Researcher: An arginine on the helical face of this target, a LysR family transcriptional regulator from Glycomycetaceae, is met by both chains of our antibody Fv.

The target sequence is: MRHLECFLAVGEERHFGRAAERLGMEQPPLSQRIRRLEKELGAELFDRSGGQVALTAAGDVLMREAPALLRQHQRMRSLVKRAAETDPADPPRPWSAIY

The starting Fv is: VH: EVQLVQSGAEVKKPGASVKVSCKASGYTFTDYFMYWVRQAPGQGLEWIGEIYPRIRWTNFNEKFKSRATLTVDTSTSTAYLELSSLRSEDTAVYYCARAGAGDYWGQGTLVTVSS VL: DIQMTQSPSSLSASVGDRVTITCKASQNVYSLLAWFQQKPGKAPKGLIYSASTLDSGVPSRFSGSGSGTDFTLTISSLQPEDFATYYCQQDSSYPWTFGQGTKVEIK

Folding the sequences together gives this model.
Amino acid sequence: MRHLECFLAVGEERHFGRAAERLGMEQPPLSQRIRRLEKELGAELFDRSGGQVALTAAGDVLMREAPALLRQHQRMRSLVKRAAETDPADPPRPWSAIY
Amino acid sequence: EVQLVQSGAEVKKPGASVKVSCKASGYTFTDYFMYWVRQAPGQGLEWIGEIYPRIRWTNFNEKFKSRATLTVDTSTSTAYLELSSLRSEDTAVYYCARAGAGDYWGQGTLVTVSS
Amino acid sequence: DIQMTQSPSSLSASVGDRVTITCKASQNVYSLLAWFQQKPGKAPKGLIYSASTLDSGVPSRFSGSGSGTDFTLTISSLQPEDFATYYCQQDSSYPWTFGQGTKVEIK
Repeated sequence: MRHLECFLAVGEERHFGRAAERLGMEQPPLSQRIRRLEKELGAELFDRSGGQVALTAAGDVLMREAPALLRQHQRMRSLVKRAAETDPADPPRPWSAIY
Repeated sequence: EVQLVQSGAEVKKPGASVKVSCKASGYTFTDYFMYWVRQAPGQGLEWIGEIYPRIRWTNFNEKFKSRATLTVDTSTSTAYLELSSLRSEDTAVYYCARAGAGDYWGQGTLVTVSS
Repeated sequence: DIQMTQSPSSLSASVGDRVTITCKASQNVYSLLAWFQQKPGKAPKGLIYSASTLDSGVPSRFSGSGSGTDFTLTISSLQPEDFATYYCQQDSSYPWTFGQGTKVEIK
């Protein structure tokens, strides 16, 4: 999910340096995370050939889809944490019945 | 327990701006999107936009994009909605909400715009 | 914008009745649909997310079903505290949109 956070920051800033600053990281590691994501998806997400960073068509799709994936991941993390905890005042329910 | 506590009611004149606060507690503020919804008197719900506090990424309903600003202060776990160039049709209760497992809403902030 | 149409707009039912409310999306929202309950003068309260998953602490008499464009909220045995307006909401496509609401009156 960190790769998607990095992608969203670069997509909004349209600038790797400003996105790196926003994320509190150095630019070379940020660029490397984006290239890894592009390789994993099999498509370039940014067009770097001009002077300004632009989203590709694949990048535009991911800008729309990535927030939903992050929200679902956040939900999953919350559900897993609750299942690992038992509230003595509220007896445990089957995991599926809670969520 | 998760709580979202909003600032108090506001009365504004047309053309003014309002800034509504939403203080979060009971969870890691930077781990969840927060969104804003309004409800005019006797009306349904209207999505304004959202912010992801960790990276300050925002997205807006196009209807509000030119007049709305979403910000956060991660040191106080507080989100803000600022709406400018107010009109009488902006009179509504404004809610912050955290999406996720267990959707949580603030108590609402009534903003009244009248001359 | 994705239009969310709820049916019925209002209904009256007795305590103990099974109540169903439908929500139709103008295009595919997959399972990215939530249900909310709102009582007069109160903030909305989350009931269901991802079409069928109950929010924490929601009574088991509430259930949700559906995917794609057609969704249903069911209250298996209506209780006096279930008098409220119910909204569906999609978060599949921007802007997020809500149904117009269904007012449930207990008779």

How does the site look?

Modeller: Every structure and binding effect here is a computed prediction, with no experiment behind it. Binder residues carry H: or L: for the heavy or light chain, target residues have no prefix, and numbering is sequential along each chain. That arginine, R71, pairs with H:E50 and L:D91 and lies against H:F33 and L:W96. CDR-H2 covers E5, L8 and E12, while CDR-H3 and the light chain reach R75 and R82.

Researcher: H:W57, in CDR-H2, rests on L8, E12 and P67. What happens to binding with H:W57F?

Modeller: It is predicted to go up, and this candidate becomes the working design. Phenylalanine keeps those partners, so the contacts alone don't explain the gain. A smaller ring may sit more comfortably there.

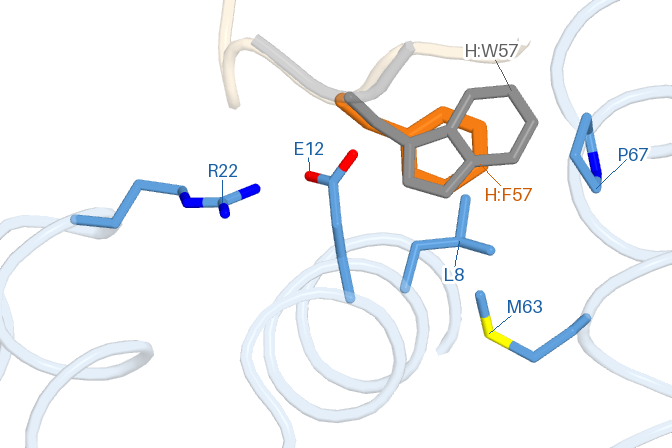
H:W57F beside target L8, E12, M63 and P67, with the old side chain gray, the new one orange and target residues blue. In every panel, a dashed line is a polar contact in that particular model; some don't hold up in repeat predictions, and the text doesn't count them.

Researcher: H:Y32 in CDR-H1 leans on Q74 and hydrogen-bonds to S78, and L:Y94 in CDR-L3 now touches P67. Is H:Y32F + L:Y94T a gain, a loss or neutral?

Modeller: A predicted gain, and both edits enter the working design. H:F32 lies against Q74 and S78 without the hydrogen bond, while L:T94 has no lasting contact with the target. Neither tyrosine seems essential, but the credit can't be divided.

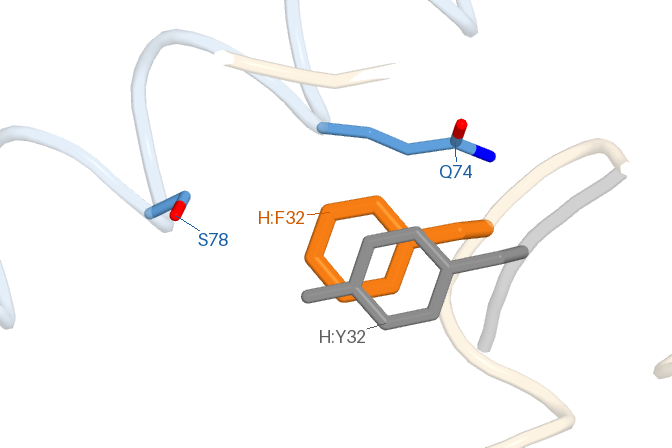
H:Y32F with target Q74 and S78.

Researcher: H:F33 in CDR-H1 sits against P67, L70 and R71, with a backbone hydrogen bond to Q74. Would H:F33Y hurt?

Modeller: Yes, it's predicted to hurt badly. Tyrosine keeps P67, R71 and the backbone bond, but its ring touches Q74 in place of L70. A hydroxyl is costly to bury without a partner, and this largely nonpolar spot probably accommodates it poorly.

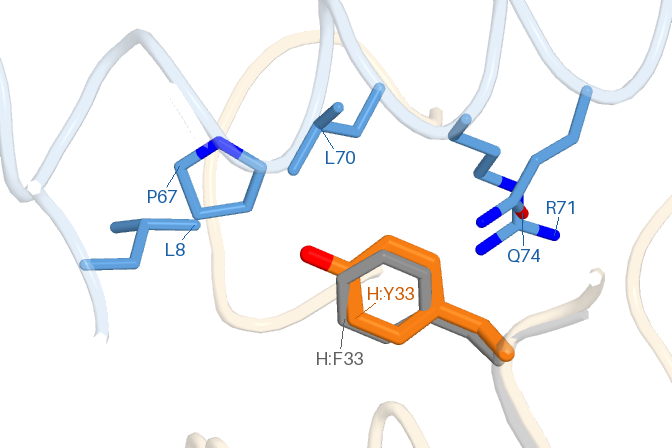
H:F33Y among target P67, L70, R71 and Q74.

Researcher: H:F32 contacts Q74 and S78, and L:D91 in CDR-L3 forms salt bridges with R71 and R75 plus a backbone bond to R71. What does H:F32R + L:D91N do?

Modeller: Binding likely goes down. H:R32 touches Q74 and hydrogen-bonds to S78, but L:N91 only grazes the arginines, and H:A101 comes off R75. Removing an acid and adding a base plausibly suits this positive surface badly, though neither edit is isolated.

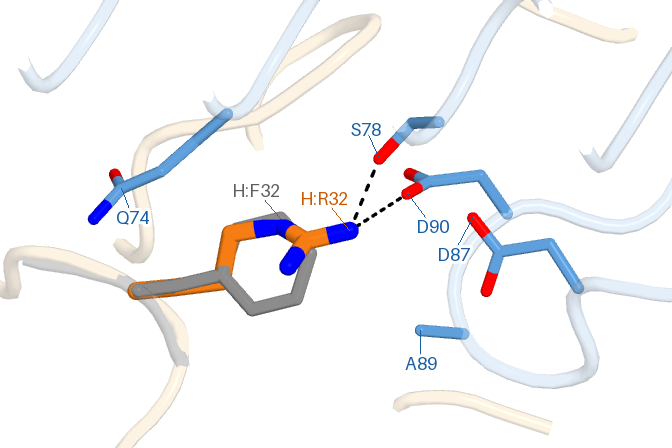
H:F32R with target Q74 and S78.

Researcher: L:W96 in CDR-L3 lies against R71. How would you label L:W96F?

Modeller: Neutral in the predictions, so the working design keeps tryptophan. Phenylalanine still meets R71, suggesting that either ring serves. Elsewhere, gains such as an H:D31 salt bridge to R77 come with lost packing on L70, E12 and Q72.

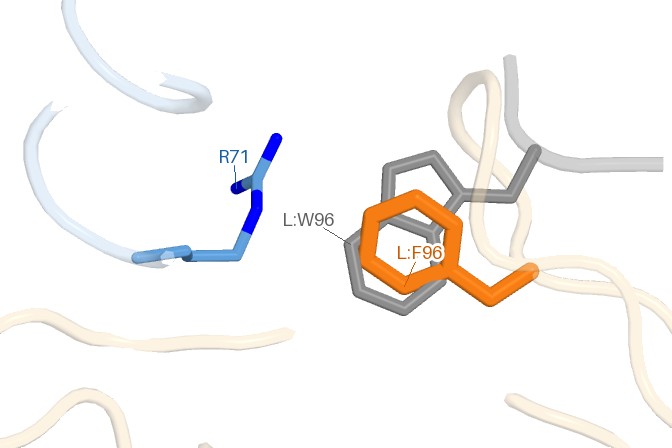
L:W96F next to target R71.

Researcher: H:Y52 in CDR-H2 hydrogen-bonds to E5 and presses against E5 and L70. Would H:Y52R weaken binding?

Modeller: Yes, the predicted drop is large. Arginine makes a salt bridge with E5 and a hydrogen bond to Q74, but gives up the packing. A flexible charged side chain apparently cannot replace a ring that covers L70 while also bonding to E5.

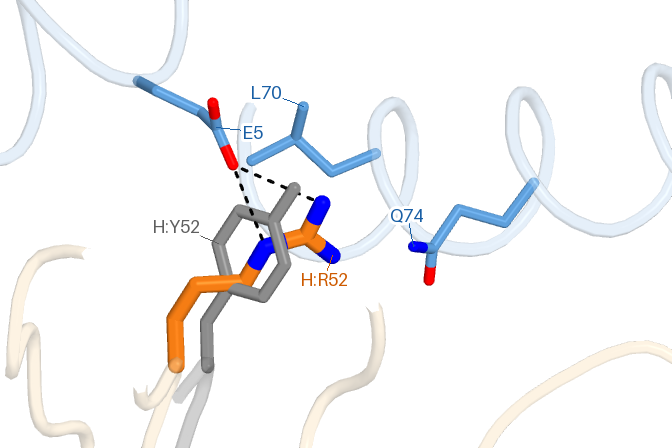
H:Y52R with target E5, L70 and Q74.

Researcher: H:F57 now touches L8, E12, M63 and P67. H:A101 in CDR-H3 rests on R75 and L79, its backbone bonded to R82. What happens with H:F57I + H:A101G?

Modeller: Binding is expected to fall. Isoleucine keeps L8 and E12 but misses M63 and P67, and glycine hardly reaches R75. Neighbouring backbone bonds to E12 and R75 disappear too. Both edits shrink the contact surface, and this pair alone can't show which matters.

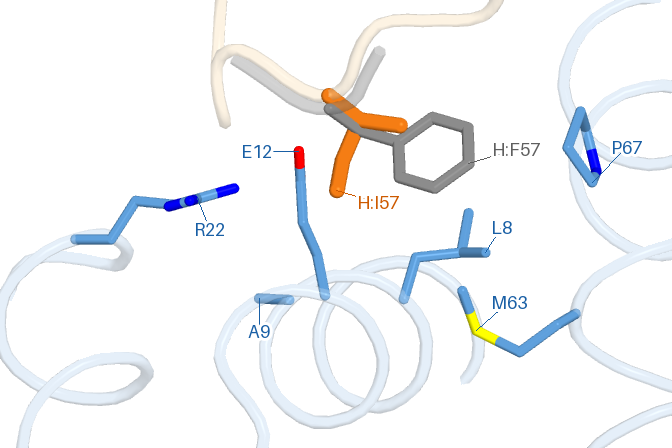
H:F57I with target L8, E12, M63 and P67.

Researcher: H:F32Y + H:F57W restores two starting residues, replacing the rings on Q74 and S78 and on the patch around L8 and M63. Gain, loss or neutral?

Modeller: A predicted loss. Tyrosine regains its bond to S78, but tryptophan misses M63, H:F33 leaves P67, and the H:T58 backbone bond to E12 goes. This fits the earlier preference for phenylalanine at H:57, although H:32 may contribute.

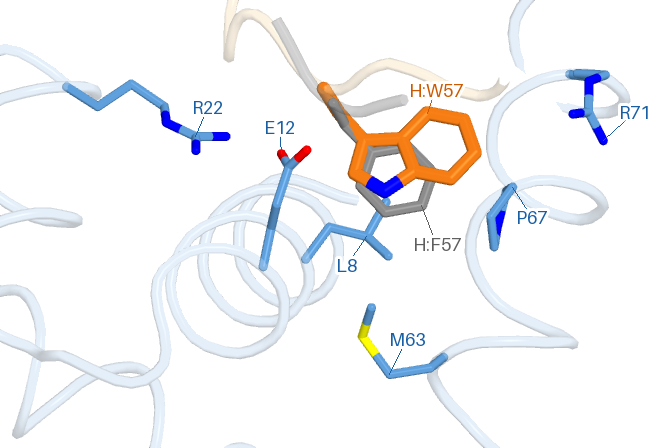
H:F57W with target L8, E12, M63 and P67.

Researcher: Would H:A101G alone hurt, given the alanine's contacts with R75, L79 and R82?

Modeller: No, likely no real effect, and alanine stays. Glycine only brushes R75, S78 and R82, and H:G100 loses its backbone bond to R75. Those contacts seem to count for little, which points to H:F57I as the likelier cause of the earlier pair's loss.

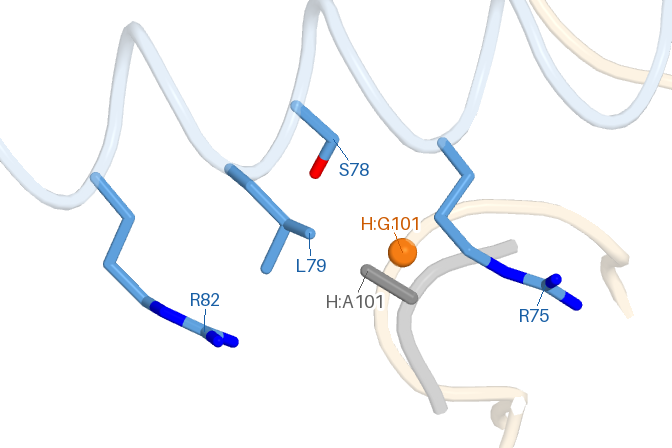
H:A101G with target R75, S78, L79 and R82.

Researcher: H:R54 in CDR-H2 forms a salt bridge with E5 but also sits near the like-charged R77. H:G100 in CDR-H3 bonds to R75 through its backbone. Where does binding go with H:R54H + H:G100Q?

Modeller: Sharply down, by prediction. Histidine scarcely reaches E5, while glutamine lies against Q74 and R75 and hydrogen-bonds to Q74. The lost salt bridge could be responsible, as could strain from replacing a loop glycine, or both.

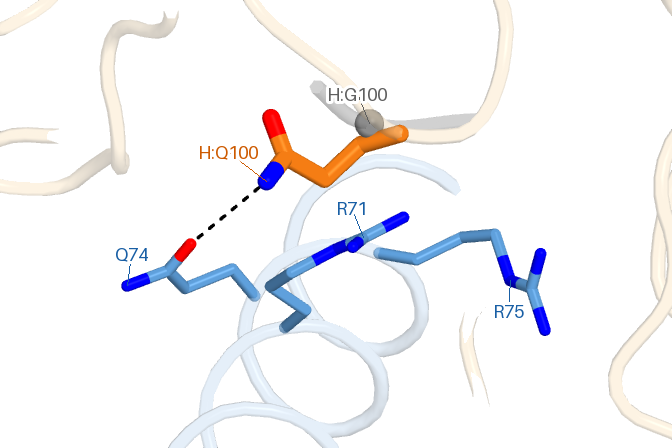
H:G100Q with target R71, Q74 and R75.

Researcher: H:D103 in CDR-H3 has only marginal contact with R75. What label does H:D103Q get?

Modeller: A predicted loss. Glutamine finds no stable partner on the target, and H:I55 slips off L8. Direct contacts explain little here. The aspartate may attract the arginines from a distance or help shape its loop.

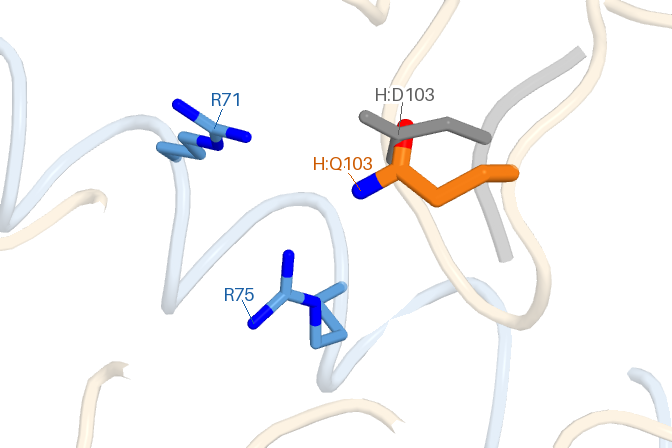
H:D103Q with target R71 and R75.

Researcher: H:F33 covers P67, L70 and R71, and L:W96 also flanks R71. Would H:F33Y + L:W96L hurt?

Modeller: Yes, it's expected to. Both new side chains touch R71, but H:Y33 loses P67 and L70, H:F57 leaves P67, and the salt bridge from L:D91 to R71 breaks. Tyrosine again seems a poor fit. The drop is smaller than with H:F33Y alone, for reasons the contacts don't reveal.

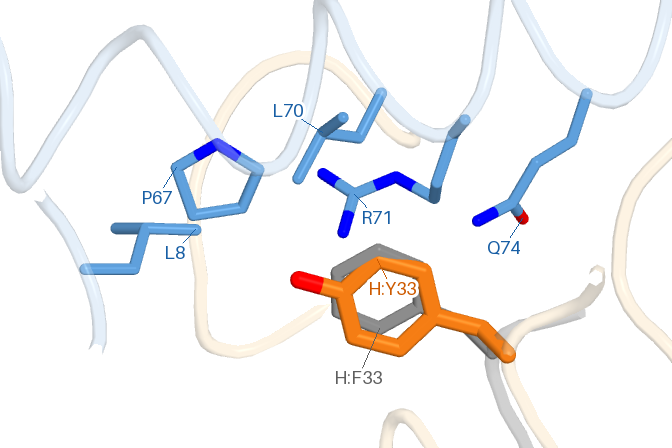
H:F33Y with target P67, L70, R71 and Q74.

Researcher: What happens if H:F32N replaces the ring lying on Q74 and S78?

Modeller: Binding likely stays put, and the working design keeps phenylalanine. Asparagine makes only glancing contact with Q74, so packing at this position appears to add little.

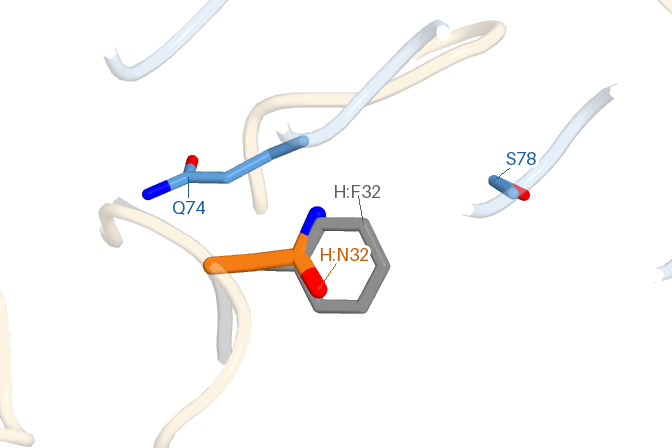
H:F32N with target Q74 and S78.

Researcher: L:Y49, a framework residue, rests against R75. Is L:Y49D a gain, a loss or neutral?

Modeller: A predicted gain, and it joins the working design. Aspartate forms a salt bridge with R75, and H:Y52 picks up a hydrogen bond to Q74. This arginine is probably better served by an opposite charge than by a ring.

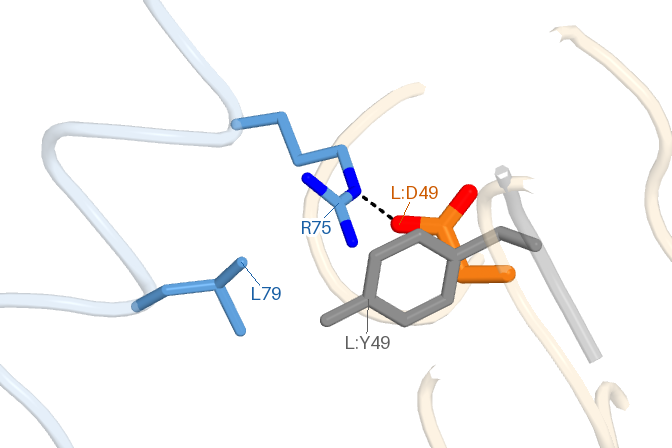
L:Y49D with target R75 and L79.

Researcher: L:D91 now holds R71 through a salt bridge and a backbone hydrogen bond. Would L:D91R hurt?

Modeller: Yes, predicted binding weakens. The new arginine hardly meets R71, while H:Y52 loses its bond to Q74 and L:L32 leaves Q72. Repulsion is plausible, but neutral asparagine also lost its grip on R71, so the missing acid may be the common cause.

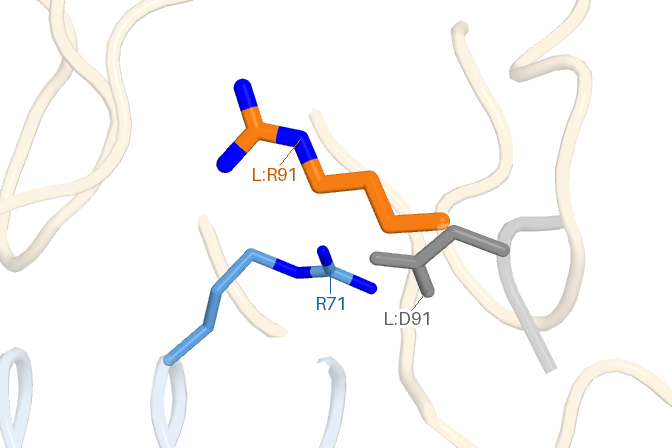
L:D91R next to target R71.

Researcher: L:D55 in CDR-L2 just skims R82. What does L:D55E do to binding?

Modeller: It likely goes down. Glutamate keeps the charge but makes no persistent target contact. So little contact is lost that the cause is unclear, though the shorter side chain may suit the loop better.

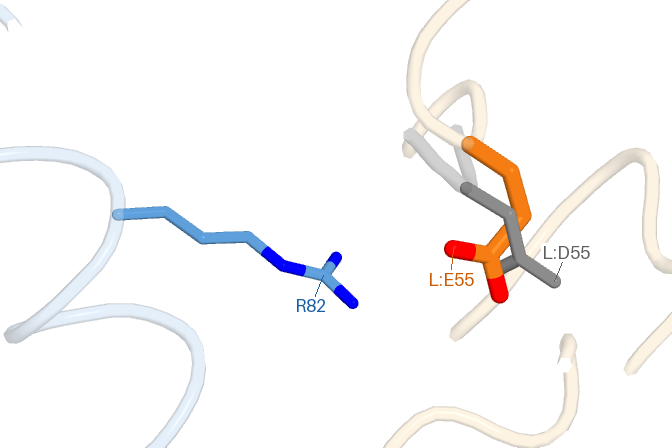
L:D55E with target R82.

Researcher: H:E50 in CDR-H2 forms a salt bridge with R71. How would you label H:E50D?

Modeller: A large predicted loss. Aspartate no longer engages the target. H:Y35 bonds to R71 instead, but H:F33 leaves L70, H:Y52 loses Q74 and H:A101 comes off R75. Being one methylene shorter probably puts the charge out of reach and unsettles the surrounding interface.

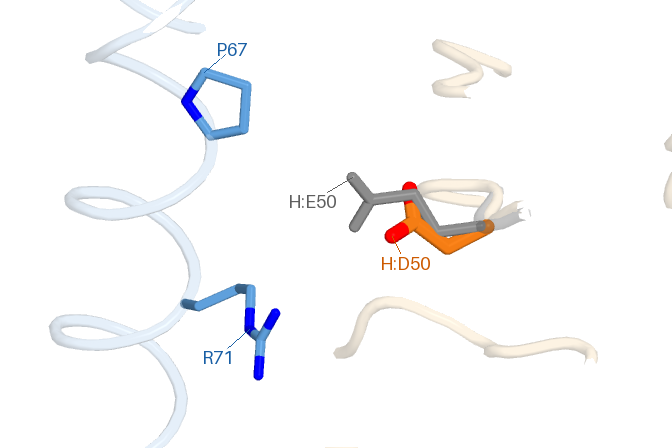
H:E50D with target P67 and R71.

Researcher: Which design comes out best overall?

Modeller: The one carrying H:Y32F + H:W57F + L:Y49D + L:Y94T. It is predicted to bind far better than the start, and its modelled interface is confident.

Its sequence is: VH: EVQLVQSGAEVKKPGASVKVSCKASGYTFTDFFMYWVRQAPGQGLEWIGEIYPRIRFTNFNEKFKSRATLTVDTSTSTAYLELSSLRSEDTAVYYCARAGAGDYWGQGTLVTVSS VL: DIQMTQSPSSLSASVGDRVTITCKASQNVYSLLAWFQQKPGKAPKGLIDSASTLDSGVPSRFSGSGSGTDFTLTISSLQPEDFATYYCQQDSSTPWTFGQGTKVEIK

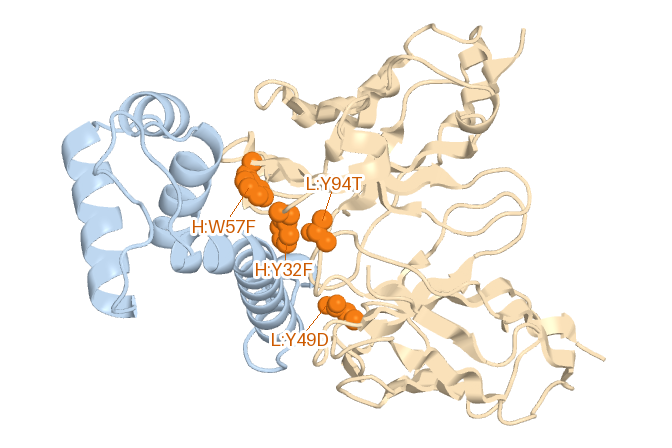
The final complex, with the target pale blue, the binder pale orange and side chains that differ from the start as orange spheres.

Researcher: So what does this target want from a binder?

Modeller: The predictions favor acids placed precisely against its arginines. R71 wants the reach of glutamate at H:50, aspartate at L:91, and an aromatic neighbour at L:96, either tryptophan or phenylalanine. R75 prefers aspartate to tyrosine at L:49.

The nonpolar patches favor phenylalanine, at H:33 over P67 and L70 and at H:57 over L8 and P67. Tyrosine at H:52 serves both E5 and L70. H:R54 and H:G100 are worth keeping, though they were only changed together, while H:32 and H:101 tolerate smaller residues.

The predictions argue against a hydroxyl at H:33, a shorter acid at H:50, and arginine at H:52 or L:91. They also discourage changing H:D103 or L:D55 just because they make little contact. Keeping a charge or adding a salt bridge is not enough if the side chain no longer fits.